A tryptophan on a strand of the target, a surface-adhesin E family protein from Wielerella bovis, is the landmark of this binding site, which also takes in loops rich in glutamine and threonine. The binder is a 115-residue nanobody, numbered sequentially along its chain rather than by an antibody scheme. All structures and binding effects here are computed estimates that experiments would have to confirm.

Target sequence: MKSTLTLIATALLLSACGSTHSPVAAKGSWTSVGKIQNGEIEVAYDTGSIVRQSQIVRLTDRKVVLDPQKTRFTQTPPYKAAITDWEFDCSKRTNRPLNTRFYDKNGTLLAQHGYTRSQVASQTITPNTPSFALFNIACKK

Starting binder: QLQLVESGGGLVQAGGSMRLSCAASRNISLYRMGWHRQAPGKQRELVAKIYRTRTEYADSVKGRFTISRDNTKNTVYLQMNSLKVEDTAVYYCAAWLTEVFQTYWGQGTQVTVSS

Predicted starting complex, target first:
Amino acid sequence: MKSTLTLIATALLLSACGSTHSPVAAKGSWTSVGKIQNGEIEVAYDTGSIVRQSQIVRLTDRKVVLDPQKTRFTQTPPYKAAITDWEFDCSKRTNRPLNTRFYDKNGTLLAQHGYTRSQVASQTITPNTPSFALFNIACKK
Amino acid sequence: QLQLVESGGGLVQAGGSMRLSCAASRNISLYRMGWHRQAPGKQRELVAKIYRTRTEYADSVKGRFTISRDNTKNTVYLQMNSLKVEDTAVYYCAAWLTEVFQTYWGQGTQVTVSS
């Protein structure tokens, strides 16, 4: 077993926090909350994006497609990173998206969508999901 | 909350026709809409889906079922023709906002096809 200098390189793999970093357009302090779509997509939130006002909390998440060549895209561009601003209602235990922006691996904006209340409903948060982890963070649970 | 309410189910003879309706409580233009069904002892399966003008059908219903939508009424329809006993199931309306991985389900309507 080779344990010497390789362990130092393993500690430098904590610098691989950059491996969770979208290379270009997704500025923020990202902390992972899990994966979706059979592990194909990593979900993280921007710790600096959280805004709390009474029972209403806004935060920004990021979805990174780990290998875009292996992922099927339906009804979205073939993105590397998708950034969504969310609104959580801590009393009703719901969330709704406010907008989503899609970027390629070079940080080029591919598409963006804003959502009004009349267009998109709040959804009750499902336990044991990244959205539930985000809810616990947003609502300090 | 987006509420989806199915109607139009019931008892029908094999070979007959039936139209299901799914009324949404609000605008659905951004949602992919569809119908699933669950027969006794079986898993829920996709029957038909529609997004804008594009439709897709399960092989077992192609040529017999037609999905459509009326955006002015926030309503989705499933026209079912040439019904078979194996079409007996609870039919569920669903809405997806796939870009943010959100899904809504109706409570279902029973369709029973008697021979």

At the start, the binder's CDR3 lies across the strands around target W86, while CDR1 meets the target loop running from R117 to T124. Each trial mutates the parent sequence, meaning the best design so far, and is compared with it.

Trial 1. The binder with E99→R is predicted to be a weaker hit than the parent sequence. In CDR3, E99 hydrogen-bonds to target H113 and Y115 and rests against the tyrosine ring. The arginine variant cannot be placed reliably. A longer, positive side chain that donates hydrogen bonds is probably a poor substitute for an acceptor here.

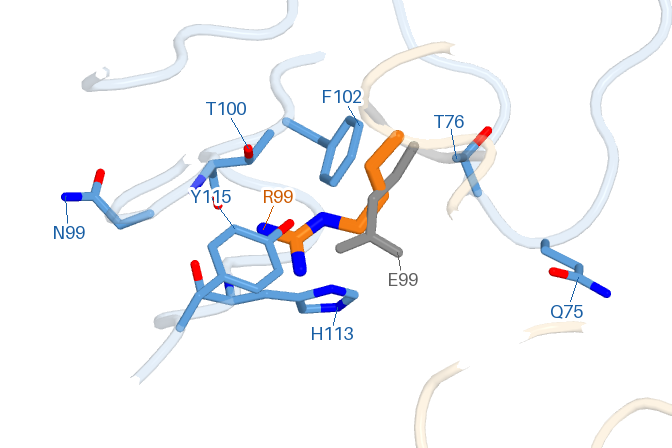
E99→R laid onto the parent pose near target H113 and Y115, with the old side chain in gray, the new one in orange and target residues in blue. Dashes in these pictures mark polar contacts in a single prediction; some don't hold up in repeat predictions, and the text doesn't count them.

Trial 2. For Y31→H with Q102→Y, the model expects binding to fall. In the parent, CDR1 residue Y31 hydrogen-bonds to the backbone of target A121, while CDR3 residue Q102 lies against target W86 and bonds to N95 and Q123. The variant has no dependable pose. Histidine may be too short, or tyrosine too bulky, but the effects cannot be separated.

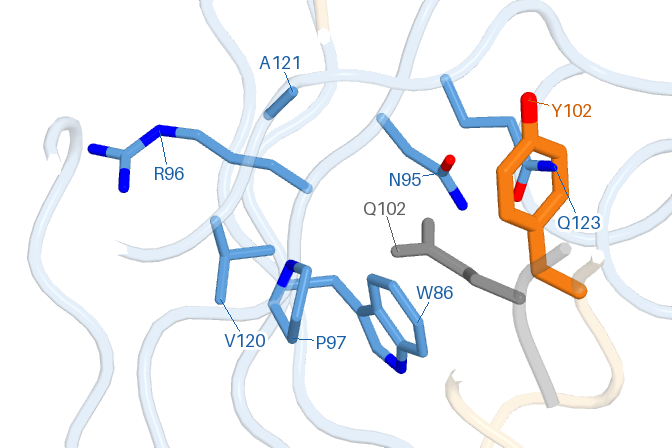
Q102→Y laid onto the parent pose, with target W86, N95 and Q123.

Trial 3. As a result of R26→F and Y104→D, predicted affinity is lost. R26 in CDR1 hydrogen-bonds to the backbone of target R117, and Y104 in CDR3 bonds to the backbone of target A121 while leaning on Q123. Neither replacement offers a side-chain donor, which may matter, although the variant's placement is too uncertain to tell.

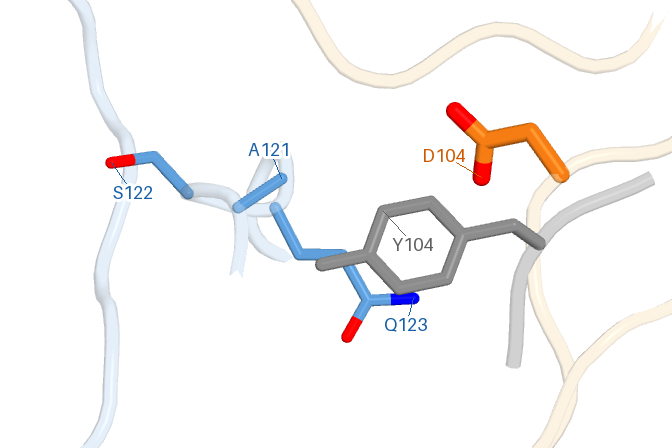
Y104→D laid onto the parent pose, beside target A121, S122 and Q123.

Trial 4. With R26→A and T98→N, the binder is modelled to hold the target about as firmly, and the parent sequence stays. A26 gives up the arginine's contacts with target R117 and A121. In CDR3, N98 only brushes target T74 and Q75, where threonine hydrogen-bonds to Q75. Unless the mutations offset each other, neither original side chain seems essential.

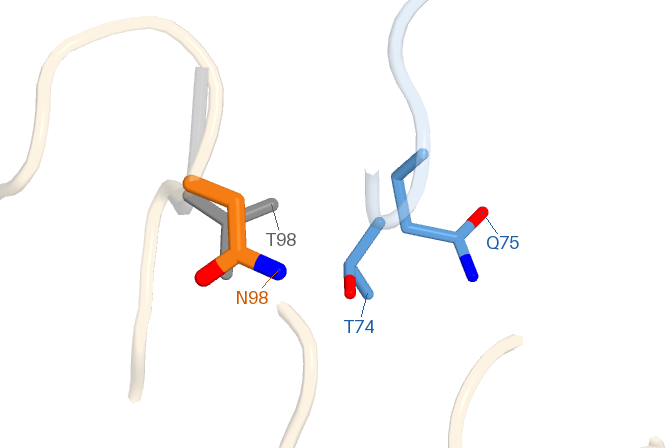
T98→N beside target T74 and Q75.

Trial 5. What N27→Y with Y31→L does to predicted binding is reduce it. In CDR1, N27 only grazes target S118 and Q119, whereas Y31 makes a bond to target A121 that a leucine side chain cannot. That loss is a plausible cause, but with no reliable pose, the added bulk at binder position 27 remains a suspect too.

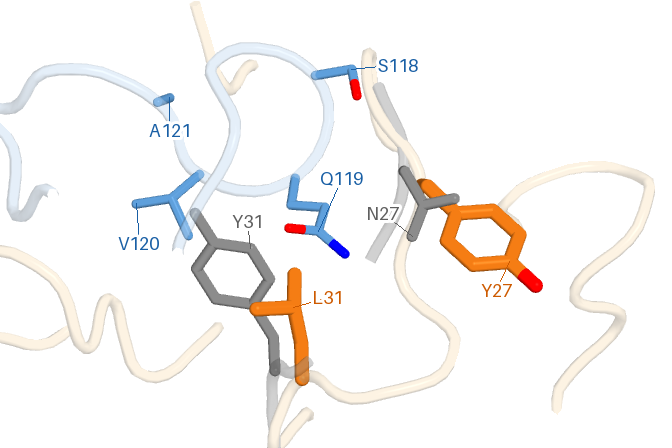
Y31→L and N27→Y laid onto the parent pose, along target S118 to A121.

Trial 6. The binder with Y51→D and Y104→F is predicted to be a far stronger hit, and it becomes the parent sequence. In CDR2, Y51 rests on target Q75, which D51 hardly reaches. F104 loses the tyrosine's hydrogen bond but lies against target A121 and Q123.

Elsewhere, binder Q1 gains a backbone-to-backbone bond with target S122, and binder Y31 settles against target V120. Binder Q102 trades its contact with target W86 and its bonds to N95 and Q123 for a bond to the A121 backbone. A better fit along this loop may explain the gain, though neither mutation can be credited alone.

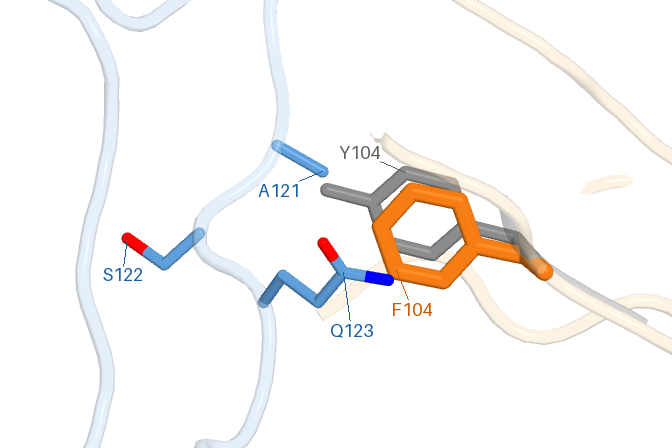
Y104→F beside target A121, S122 and Q123.

Trial 7. For V100→M with Q102→N, the model expects binding to fall sharply. V100 in CDR3 sits against target W86, P97 and Y115, and binder Q102 reaches target A121 and Q123. No trustworthy pose emerges. Methionine may overfill the hydrophobic patch, and the shorter asparagine may fall short of the loop.

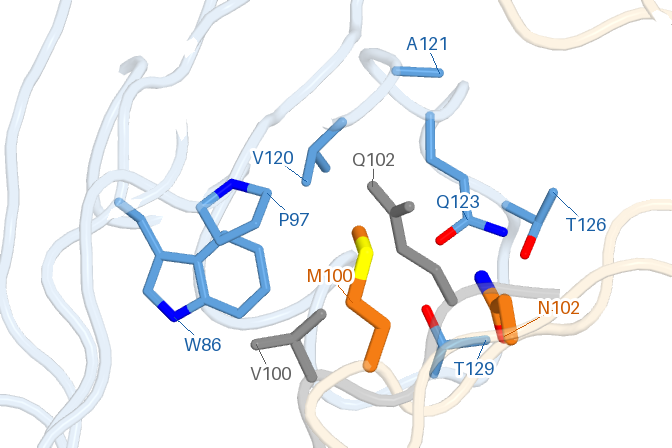
V100→M and Q102→N laid onto the parent pose, with target W86, P97, A121 and Q123.

Trial 8. As a result of Y31→F, much of the predicted affinity is lost. Binder Y31 lies on target V120 and bonds to the backbone of A121. Phenylalanine removes only the hydroxyl, yet the complex can no longer be modelled with confidence. This suggests that the hydroxyl's hydrogen bond helps fix CDR1 in place.

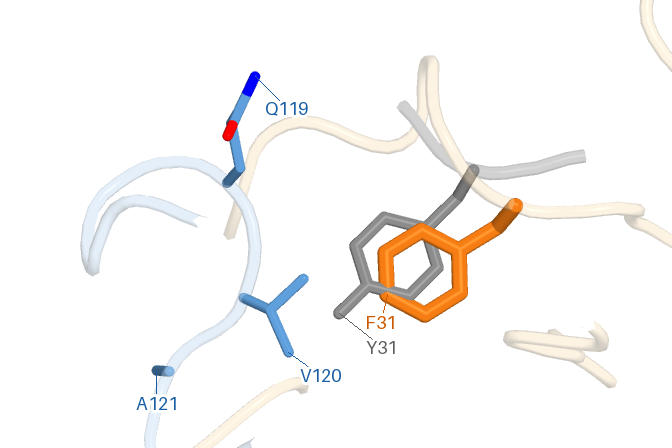
Y31→F near target Q119, V120 and A121.

Trial 9. With R26→K and F101→I, the binder is expected to hold the target far less firmly. Binder R26 contacts target R117 and A121, and the ring of F101 in CDR3 lies against target I36 and K63. The variant's pose is uncertain. Since alanine at position 26 is tolerated in trial 4, suspicion falls on the loss of the broad, flat ring, though that mutation is not tested alone.

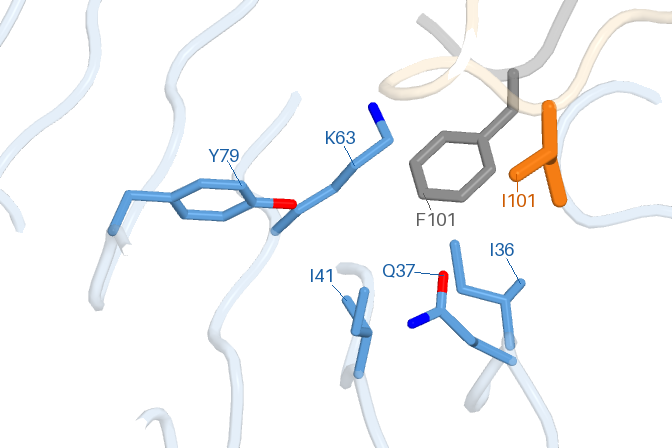
F101→I laid onto the parent pose, among target I36, Q37, I41 and K63.

Trial 10. What R32→A with T98→E does to computed binding is improve it, and both mutations are carried forward. In this parent, T98 only skims target T74 and Q75. E98 fits against target F73, T74 and Q75, hydrogen-bonding to the backbones of T74 and Q75 and to the T74 side chain, while its own backbone bonds to Q75. A32 in CDR1 touches target Q75 as the arginine does, and binder F101 gains contact with target I41.

Glutamate appears to have the reach and the acceptor oxygens to engage this loop's backbone amides. Removing the large arginine may also give it room.

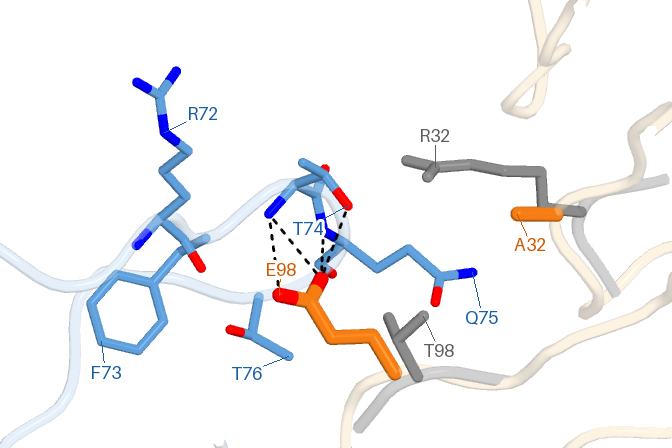
T98→E and R32→A along target R72 to T76.

Trial 11. The binder with E56→Y is predicted to be a comparable hit to the parent sequence, which is kept. Neither side chain at this CDR2 position makes a lasting contact with the target in this comparison, which probably explains the indifference.

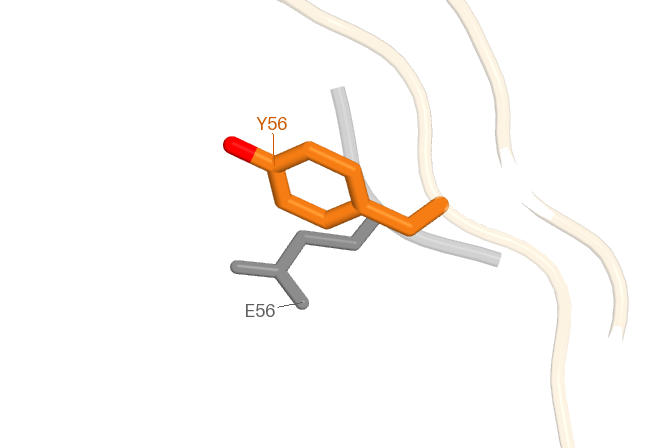
E56→Y, with no target residue near enough to be drawn.

Trial 12. For Y31→D, the model expects binding to fall steeply. The pose shifts, and D31 bonds to target T74 and Q75 in place of the tyrosine's contacts with V120 and A121. Binder Q102 regains target W86, but binder Q1, R26 and L30 lose contacts with target S122, A121 and Q119, respectively. The new bonds apparently cannot repay a looser grip on that loop.

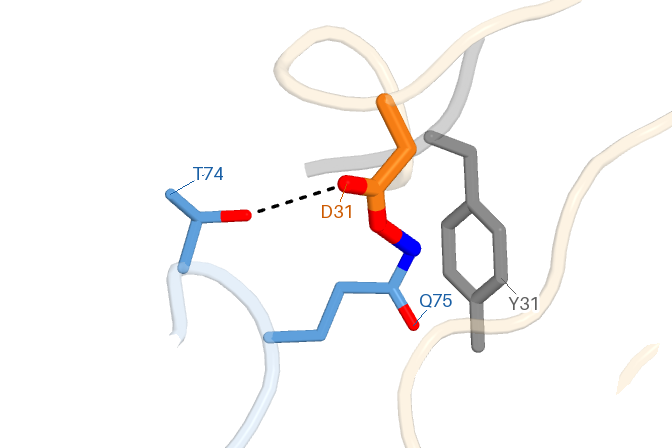
Y31→D near target T74 and Q75, with the parent binder laid onto the new pose.

Trial 13. As a result of Y31→S and V100→L, a great deal of modelled affinity is lost. S31 leaves target V120 and A121 to bond with Q75, while L100 keeps target W86 and P97 and adds Y115. The binder shifts, gaining bonds from its E98 to target T76 and contact from its Q102 to target W86, but losing the same Q1, R26 and L30 contacts as in trial 12. The resemblance points to the missing tyrosine, although leucine may contribute.

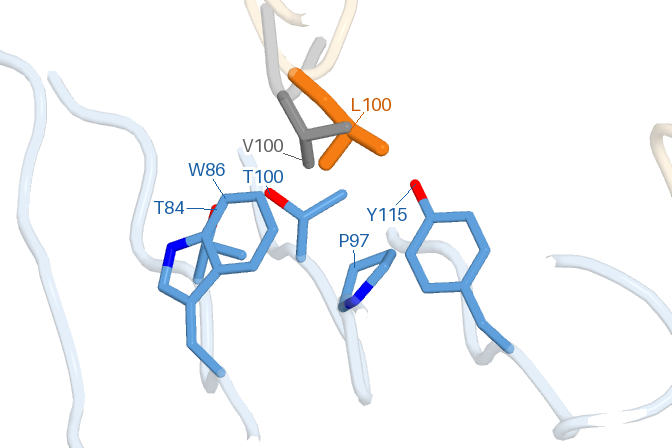
V100→L among target W86, P97 and Y115.

Trial 14. With K49→L and E98→S, the binder is predicted to hold the target far less firmly. In the parent, K49 in CDR2 hydrogen-bonds to target T74, on the loop that binder E98 grips. The variant adopts a different pose, with L49 on target A121 and S98 bonded to target N95 and Q123. Removing both long, charged side chains seems to release the T74 loop.

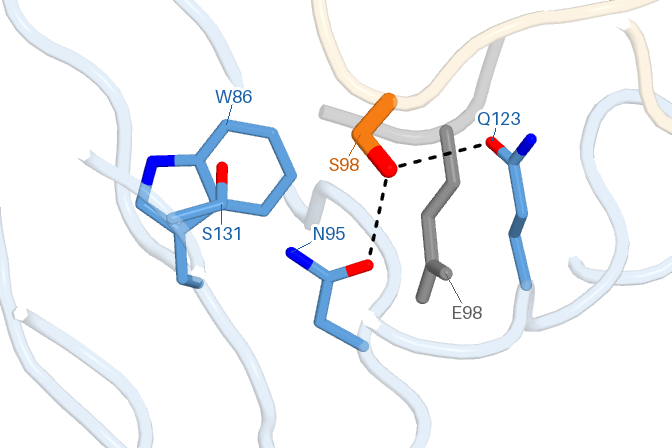
E98→S near target W86, N95 and Q123, with the parent binder laid onto the new pose.

Trial 15. What W96→I does to predicted binding is improve it, and the variant becomes the parent sequence. W96 in CDR3 makes only glancing contact with target Q75, whereas I96 hydrogen-bonds to it through the binder backbone. The smaller, branched side chain presumably acts indirectly, by letting CDR3 settle differently. Binder E99 gains packing against target H113, while binder Q1 loses its bond to target S122 and binder E98 its contact with target F73.

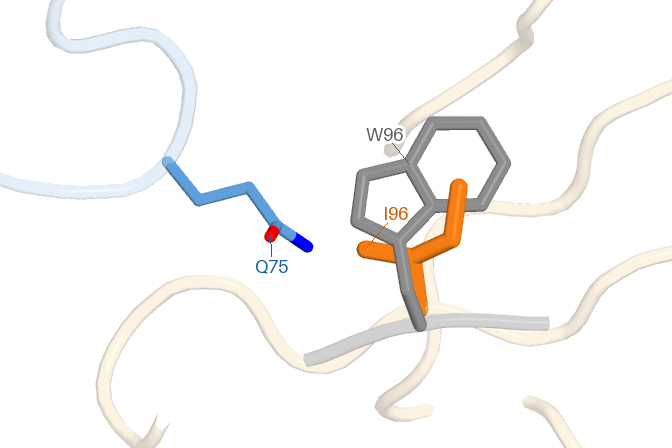
W96→I beside target Q75.

Trial 16. The binder with V100→L, now on its own, is computed to be a weaker hit. Leucine touches target W86 and P97 just as valine does. Binder Q1 and E99 pick up contacts with target Q123 and T76, but binder R26, Y31 and K49 lose their hydrogen bonds to target R117, A121 and T74. The longer side chain may prop the binder away from these more distant partners.

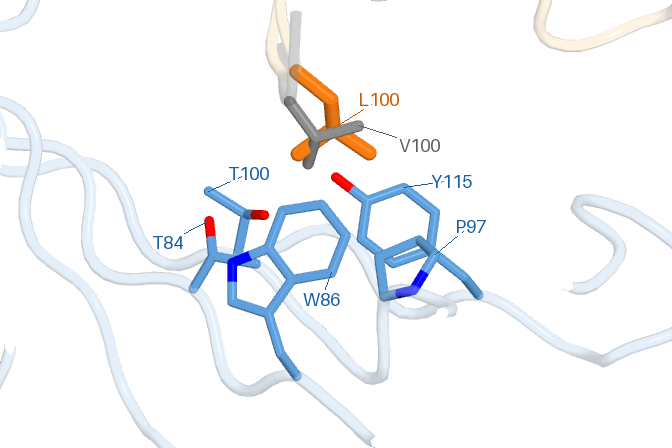
V100→L with target T84, W86, P97 and Y115.

Trial 17. For A32→Y, the model expects binding to fall. A32 scarcely meets target Q75 in this parent, while tyrosine presses against both T74 and Q75. However, the bond from binder K49 to target T74 disappears, suggesting that the ring crowds a loop better served by polar contacts.

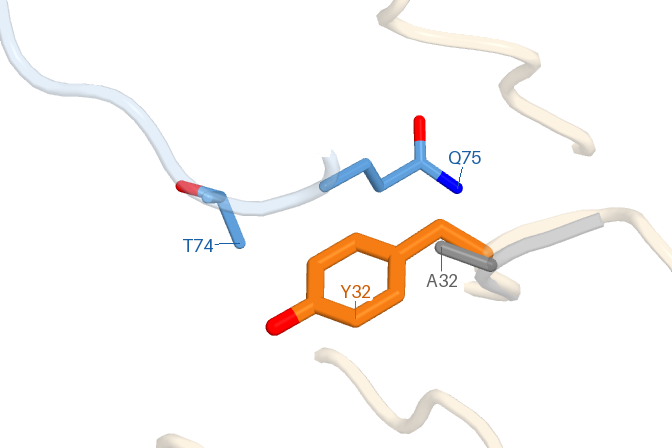
A32→Y beside target T74 and Q75.

Trial 18. As a result of T103→Y and F104→Y, predicted affinity is lost. The backbone of T103 in CDR3 bonds to target Q123, which Y103 merely grazes. Y104 bonds to the backbone of target S122 instead of lying on A121 and Q123. Binder A32 gains packing on target Q75, but binder E99 and F101 lose theirs on target H113 and I41. Either mutation could be unsettling CDR3.

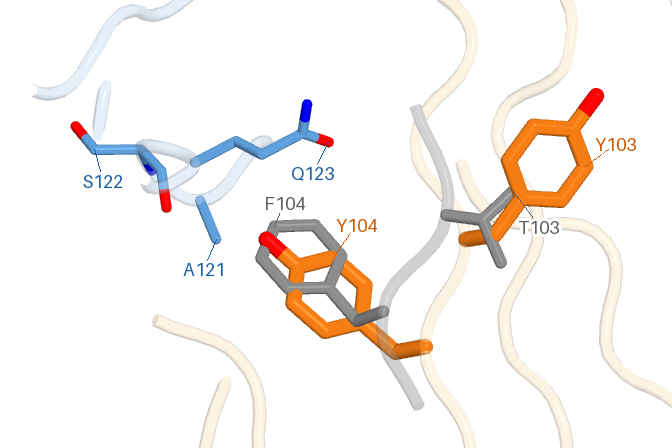
F104→Y and T103→Y along target A121, S122 and Q123.

The best design overall is the one from trial 15, carrying R32→A, Y51→D, W96→I, T98→E and Y104→F. Its predicted binding is far better than that of the start, and its interface is modelled with moderate confidence.

Final binder: QLQLVESGGGLVQAGGSMRLSCAASRNISLYAMGWHRQAPGKQRELVAKIDRTRTEYADSVKGRFTISRDNTKNTVYLQMNSLKVEDTAVYYCAAILEEVFQTFWGQGTQVTVSS

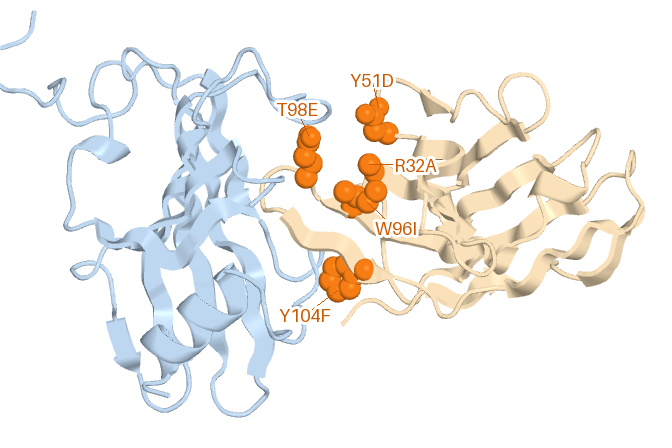
The whole final complex, with the target in pale blue, the binder in pale orange and the side chains that differ from the start as orange spheres.

The predictions favor a binder that holds the target loops around A121 and T74 while CDR3 covers the strands. For the A121 loop, they favor tyrosine at binder position 31, apparently for both its reach and its hydroxyl. Binder L30, L97, Q102, F104 and the backbone of T103 line the same loop, with F104 favored in company with D51. For the T74 loop, they favor glutamate at binder position 98 and lysine at 49 as hydrogen-bond partners, with a small alanine at 32 and isoleucine rather than tryptophan at 96.

On the strands, the preferred binder residues are glutamate at 99 for target H113 and Y115, a compact valine at 100 for target W86 and P97, and probably an aromatic ring at 101 for target I36, I41 and K63. Binder positions 26 and 56 look more tolerant, although E56 forms a salt bridge with target R72 in the final model, where binder R54 also brings a like charge close to that arginine.

The predictions argue against replacing binder Y31, reversing the charge at 99, lengthening the side chain at 100 or putting a bulky ring at 32. They also disfavor extra local contact that comes at the cost of the hydrogen bonds from binder Y31 and K49 to the target's loops.